Interviewer: The target is a BLUF domain-containing protein from Oceanospirillum, possibly just one domain of it: MMYLHQIIYVCTQSRPLDDDDLVELLADAMGRNAERQITGMLLYYQGAFLQVLEGEVHELHHLMHAIENDNRVRDIVKLSEKAVTHRDFPDWSMGFQVIRDGDDESSAFFRIFDQQGLLRLQDKASLAHHLLSRFIENARSDEAQ

The starting design is a 63-residue minibinder: SDSRLINFLKSLLRPVRTPEDLEELRRRMEEYIEELKEEGVDPEDVEHLEEVFRRRLEELERR

Backbone model:
């Protein structure tokens, strides 16, 4: 039996990260998450990260410890941690969304490849669903194709 | 388009250097909590977030 948890946290880049740095950070996270059956979504905007993580509780706590020691990020604040009964991002070892071009709201850039995640975001009143729903709505209204 | 989430995240992670900075952060945290309540976010999640904010403010005040 799997004890599924969800953690939401925010943090700051410890130094300026360009696109190549972000790709490297994501590749590292995607590899680790896949091995531990962790799914989630990562949002990046102007040096700030927001991440939702889903997985077995002990694997998530292990991952959080590793993130706390990663020298590319600092000032980690865990916004939520709770047991859940299903994944919001079951097909995503790491979804990733980056806001580009310096325009806070109009430059949103994200990757959502299936409708299941969006439906789950709208099905619950949880903080995770609220945060991601707002970000996704903002990015979709920008019509960045 | 609603940009309040992004503006809040930028405020949460901005360095706090003065008592005025700390009071501004407290105000924004309180406003965000009220927004979540008005939008019907799960009260348990909101209560947990309030505790997270309280601890964060205490940590920053000690600096």
């Amino acid at each position: 039996m799997m004890y599924l948890h969800q953690i939401i946290y925010v943090c700051t880049q410890s130094r300026p990260l360009d696109d190549d740095d972000l790709v490297e950070l994501l590749a590292d996270a995607m590899g680790r998450n896949a091995e531990r059956q962790i799914t989630g979504m990562l949002l990046y905007y102007q040096g700030a990260f927001l991440q939702v993580l889903e997985g077995e509780v002990h694997e998530l706590h292990h991952l959080m410890h590793a993130i706390e020691n990663d020298n590319r990020v600092r000032d980690i604040v865990k916004l939520s941690e709770k047991a859940v009964t299903h994944r919001d991002f079951p097909d995503w070892s790491m979804g990733f969304q980056v806001i580009r071009d310096g325009d806070d709201e109009s430059s949103a850039f994200f990757r959502i490849f299936d409708q299941q995640g969006l439906l789950r975001l709208q099905d619950k009143a949880s903080l995770a669903h609220h945060l991601l729903s707002r970000f996704i709505e903002n990015a979709r209204s920008d019509e960045a194709q | 388009s609603d940009s309040r989430l992004i503006n809040f995240l930028k405020s949460l992670l901005r360095p706090v250097r003065t008592p005025e900075d700390l009071e501004e952060l407290r105000r924004r945290m309180e406003e965000y909590i009220e927004e979540l309540k008005e939008e019907g976010v799960d009260p348990e999640d909101v209560e947990h977030l309030e505790e997270v904010f309280r601890r964060r403010l205490e940590e920053l005040e000690r600096r």

Where does it sit?

Designer: Across the target's strands, around V10 and L79, and its helical stretch from L127 to N138. The binder's first helix lies against hydrophobic residues such as F135, its second meets H130 and R134, and its third reaches L79 and K82. All structures here are computed, and every verdict on binding comes from a predicted score for the interface, not a measurement.

Interviewer: What do S3N, I6M and L9I do to the binder?

Designer: Predicted binding is improved, and all three are kept. N3 meets the target's N138, where serine had no stable contact. In the first helix, M6 retains the target's Y45 and F135 and also reaches A48, while I9 trades L50 for V10. The new shapes may fit this hydrophobic surface better, but no mutation can take sole credit.

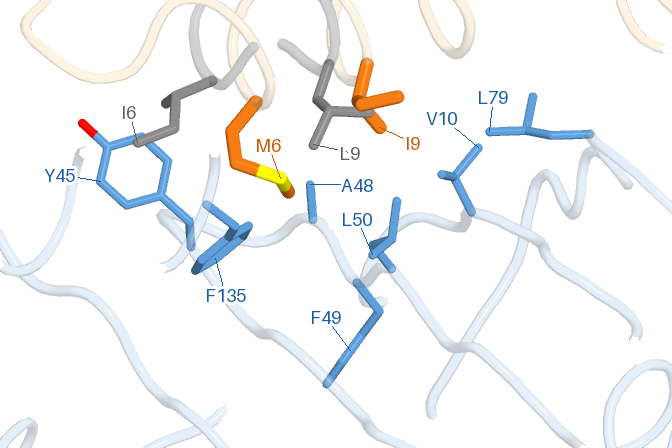
I6M and L9I near the target's V10, Y45, A48 and F135, with old side chains gray, new ones orange and target residues blue. Only one of the repeated predictions is pictured each time, with dashes for its possible hydrogen bonds; the text goes by what most predictions agree on, which may be fewer bonds.

Interviewer: And M6I, L13D and D42V?

Designer: That design scores below the best design so far, with no reliable placement on the target. L13D puts a charge where leucine rested against the target's V10 and C11, which is plausibly costly. However, M6I also undoes an earlier mutation, and D42V alters a loop whose backbone bonds to the target's A125.

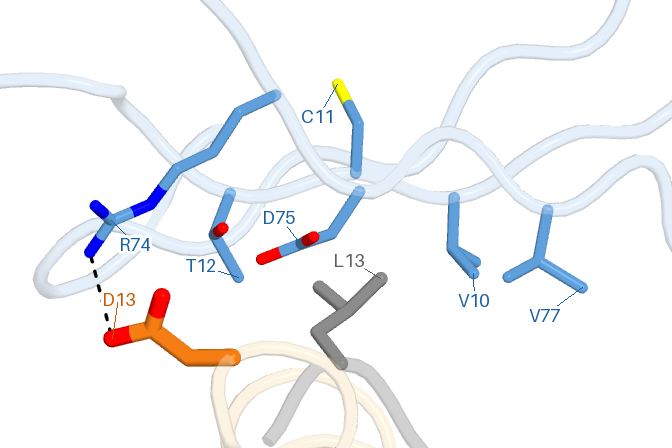
L13D beside the target's V10, C11, T12 and D75.

Interviewer: How about D2L with E39W?

Designer: Predicted binding is reduced, and the pose is again uncertain. The binder's D2 only grazed the target, whereas E39 hydrogen-bonded to the target's H130 and formed a salt bridge with R134. Bulky, uncharged tryptophan cannot make that bridge, so it is the likelier cause.

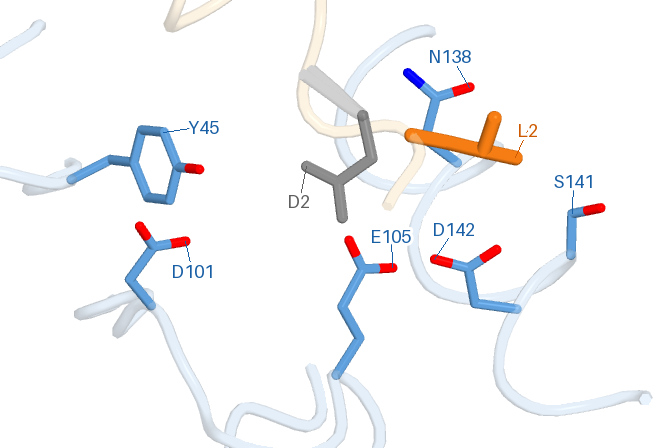
D2L near the target's Y45, N138 and S141.

Interviewer: What comes of D2E, N3S and D42H?

Designer: Predicted binding is essentially unchanged, so none is carried forward. E2 remains peripheral, and S3 hydrogen-bonds to the target's N138. H42 adds a bond to the target's D123 and keeps the backbone bond with A125, which needs no particular side chain. Added contacts do not guarantee a gain.

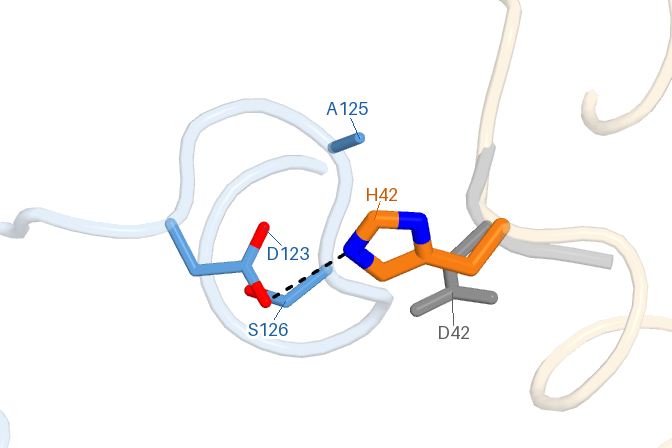
D42H with the target's D123, A125 and S126.

Interviewer: Suppose two acids change length, with E39D and D45E?

Designer: This scores above the best design so far and replaces it. The shorter D39 loses its hydrogen bond to the target's H130 but still bridges to R134. The longer E45, in the third helix, keeps the salt bridge with the target's K82 and the bond to L127's backbone, and now also lies along K82 and S126. That closer fit may account for the gain.

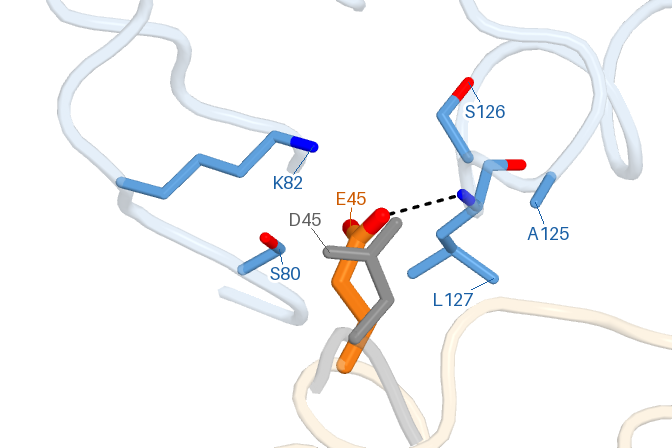
D45E among the target's K82, S126 and L127.

Interviewer: Next, G40F and E45Q?

Designer: Predicted binding is sharply reduced. Q45 still bonds to the backbone of the target's L127, but the neutral amide loses the salt bridge with K82, suggesting that charge matters. F40 only brushes the target's A125, as glycine did, though replacing a flexible glycine could also strain the binder's loop.

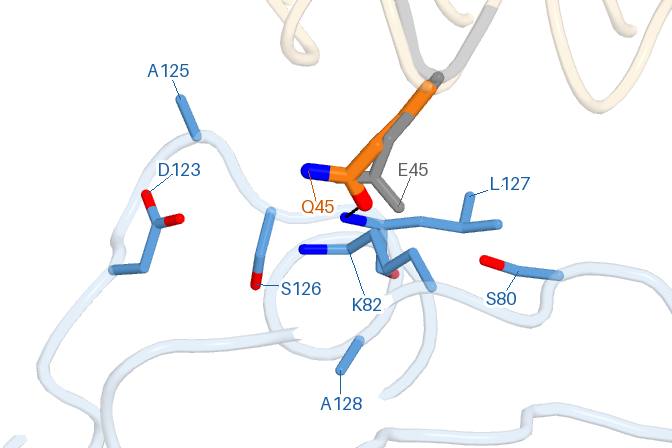
E45Q near the target's K82, S126 and L127.

Interviewer: What about N3K, L5I and E45K?

Designer: The design scores far below the best design so far, and no dependable pose emerges. K45 would face the target's K82, turning attraction into repulsion. The other mutations could contribute, since the binder's N3 and L5 both touched the target's F135.

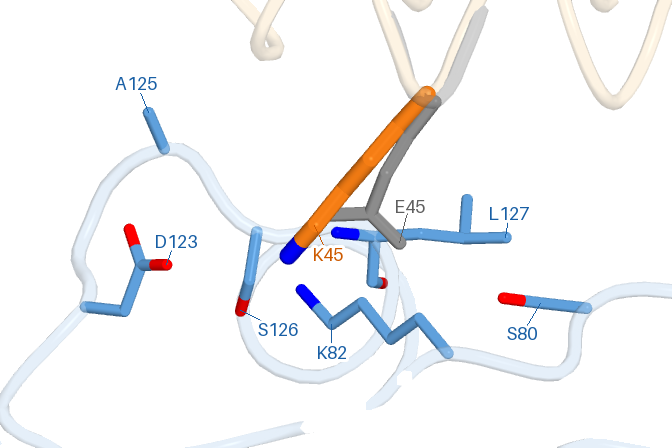
E45K overlaid on the earlier design's pose, near the target's K82 and L127.

Interviewer: And E45K alongside N3Y and R56F?

Designer: Again predicted binding is greatly reduced, with no trustworthy pose. R56F replaces a residue resting on the target's V77, and N3Y adds bulk near F135. Position 45 never changes alone, but each design that removes its negative charge drops steeply, which points to the pairing with the target's K82.

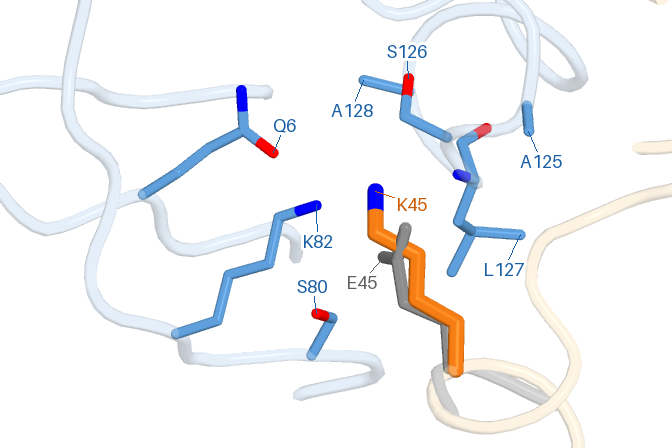
E45K placed on the earlier design's pose, beside the target's S80, K82 and S126.

Interviewer: How do D2E and D39T fare?

Designer: They score below the best design so far. T39 still touches the target's H130 but cannot form a salt bridge with R134. Since E2 hardly meets the target and appeared earlier in a design with no net change, the lost charge is the more likely explanation.

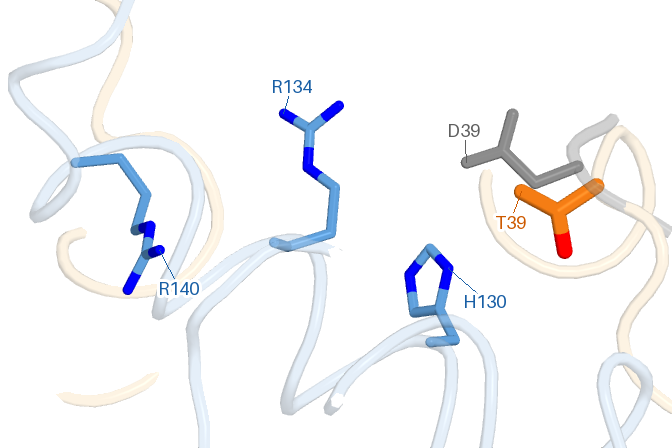
D39T facing the target's H130 and R134.

Interviewer: What happens with R4Y, L5A and E47R?

Designer: Predicted binding is improved, so these stay. Neither position 4 nor 47 holds a lasting target contact, before or after. A5 gives up leucine's contacts with the target's L131 and F135 but keeps R134, and the binder's N3 now hydrogen-bonds to R134's backbone. Perhaps the smaller side chain lets the first helix settle differently.

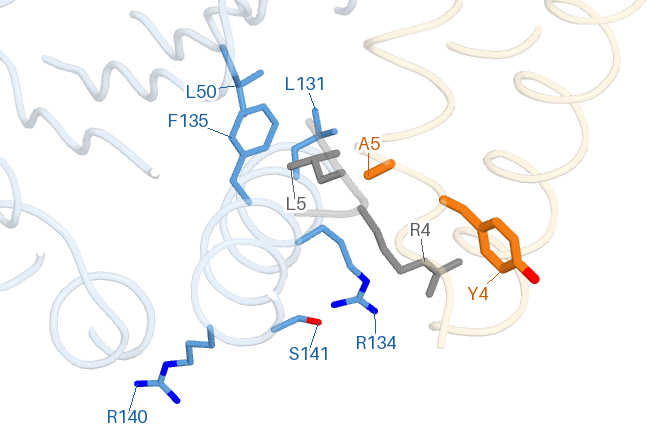
L5A and R4Y near the target's L131, R134 and F135.

Interviewer: Then F8I and L13Q, both in the first helix?

Designer: The pair scores far below the best design so far. I8 loses the contact phenylalanine made with the target's L79. Q13 leaves the target's V10 and C11 and hydrogen-bonds to the backbone of Q46 and G47. Those polar bonds apparently cannot make up for the lost hydrophobic contacts.

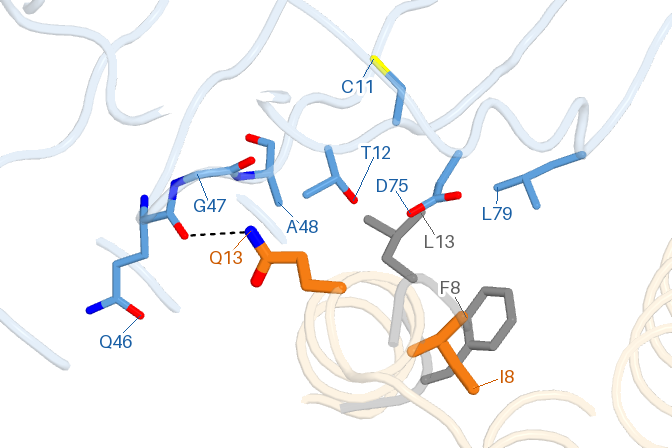
L13Q and F8I with the target's C11, Q46, G47 and L79.

Interviewer: What of M6L, Y32V and E35Q?

Designer: Predicted binding is heavily reduced. L6 keeps the target's Y45 and F135 but misses N138. In the second helix, Y32 touched the target's H130 and L131, E35 bridged to R134, and both hydrogen-bonded to H130. Neither the small V32 nor the neutral Q35 holds on to the target, which probably explains much of the drop.

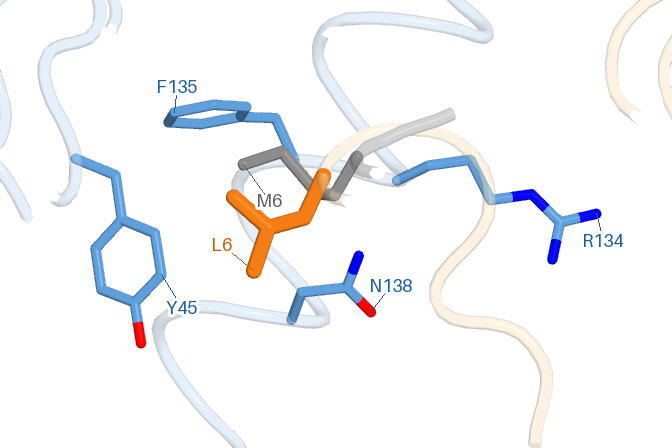
M6L near the target's Y45, F135 and N138.

Interviewer: And H48E with L57Y?

Designer: This one scores above the best design so far and takes its place. The binder's H48 only skimmed the target's L79, S80 and E81, and neither E48 nor Y57 makes a persistent contact. The contacts do not explain the gain.

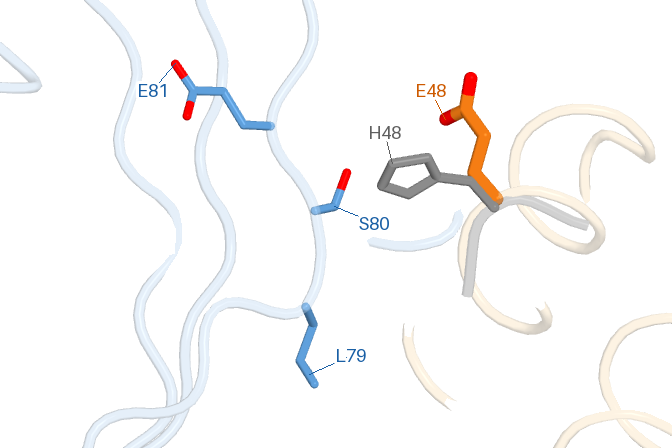
H48E beside the target's L79, S80 and E81.

Interviewer: How do N3Q and R56K compare?

Designer: Predicted binding is strongly reduced, although both are conservative. The longer Q3 loses asparagine's hydrogen bond to the backbone of the target's R134, while K56 grazes V77 much as arginine did. The binder's F8 also parts from the target's L79. Side-chain length at position 3 may matter in this pose.

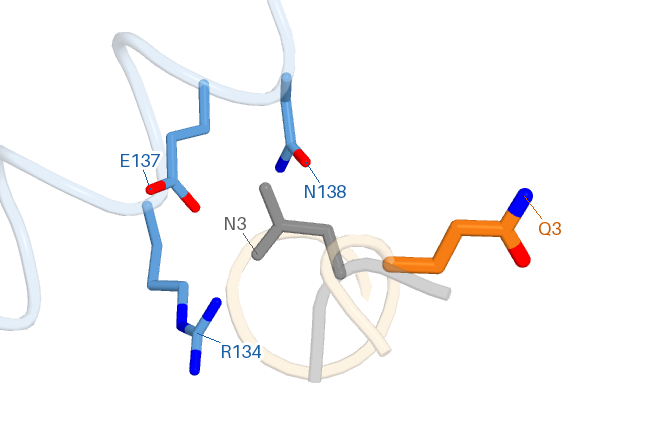
N3Q near the target's R134, E137 and N138.

Interviewer: What about L12Y, E35P and L36H?

Designer: They score far below the best design so far, leaving the pose unresolved. P35 removes the salt bridge to the target's R134 and may kink the second helix. H36 puts a polar ring where leucine met the target's L127 and H130, and Y12 could crowd V77. Any of these might be responsible.

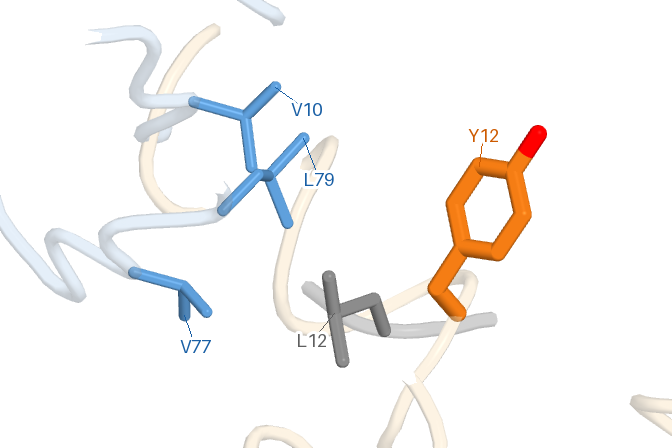
L12Y superimposed on the earlier design's pose, near the target's V10, V77 and L79.

Interviewer: And M29S with F53L?

Designer: Predicted binding is improved, and both are retained. Neither position, in the second and third helices, has a stable target contact before or after. Elsewhere, the binder's V41 and E45 gain contact with the target's S126, while L12 leaves V77. The smaller side chains may adjust how the helices sit together, an indirect effect.

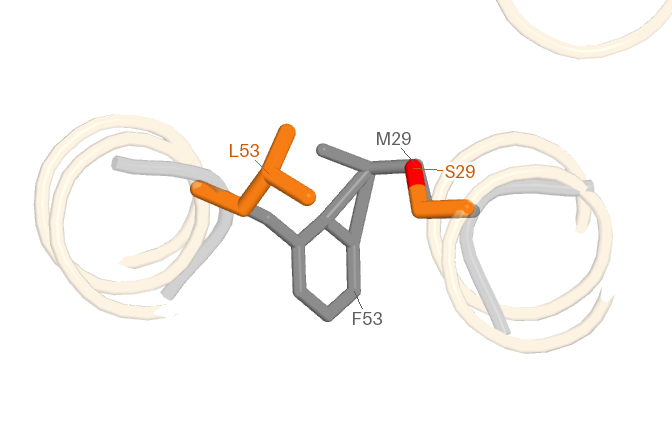
M29S and F53L, with no target residue close enough to be drawn.

Interviewer: What do E35I and L36E do?

Designer: That design scores far below the best design so far. E36 takes over the salt bridge to the target's R134, which I35 only brushes, and hydrogen-bonds to H130. But leucine's contact with the target's L127 is gone, and the binder's Y32 loses H130. Moving the charge seems to cost the packing around it.

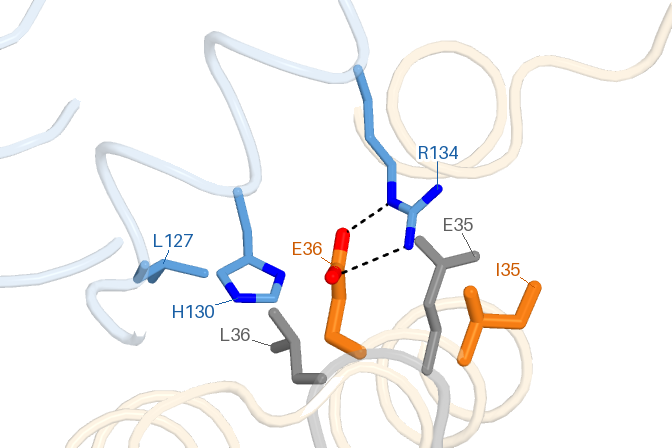
L36E and E35I with the target's L127, H130 and R134.

Interviewer: Which design is best overall?

Designer: The one completed by M29S and F53L. It scores far above the start, with a confidently predicted interface: SDNYAMNFIKSLLRPVRTPEDLEELRRRSEEYIEELKEDGVDPEEVRELEEVLRRRYEELERR

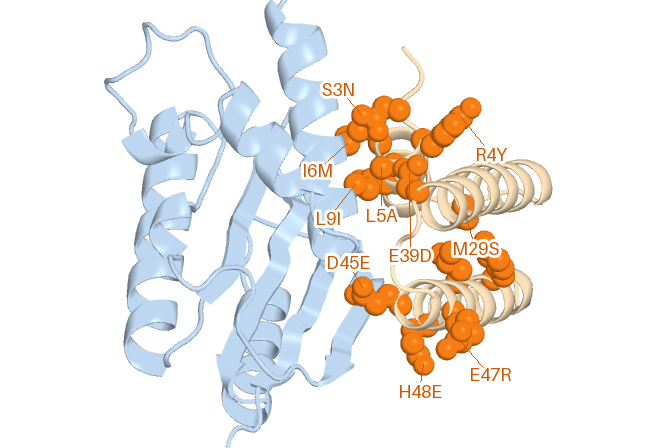
The whole final complex, with the target pale blue, the binder pale orange and side chains that differ from the start as orange spheres.

Interviewer: So what does this target want from a binder?

Designer: The predictions favor hydrophobic side chains on the first helix: M6 against the target's F135, F8 against L79, and I9 and L13 against V10. Nearby, they favor a small A5 and an N3 that bonds to the backbone of the target's R134. On the second helix, Y32, L36 and D39 surround the target's H130, while E35 pairs with R134. The binder's D42 bonds backbone to backbone with the target's A125, E45 pairs with K82 and bonds to L127's backbone, and L49 covers L79 and L127.

Because mutations come in groups, individual roles remain inferences. Still, the predictions argue against removing the negative charge at binder positions 35, 39 or 45, making 13 or 36 polar, or replacing the aromatics at 8 and 32 with smaller side chains.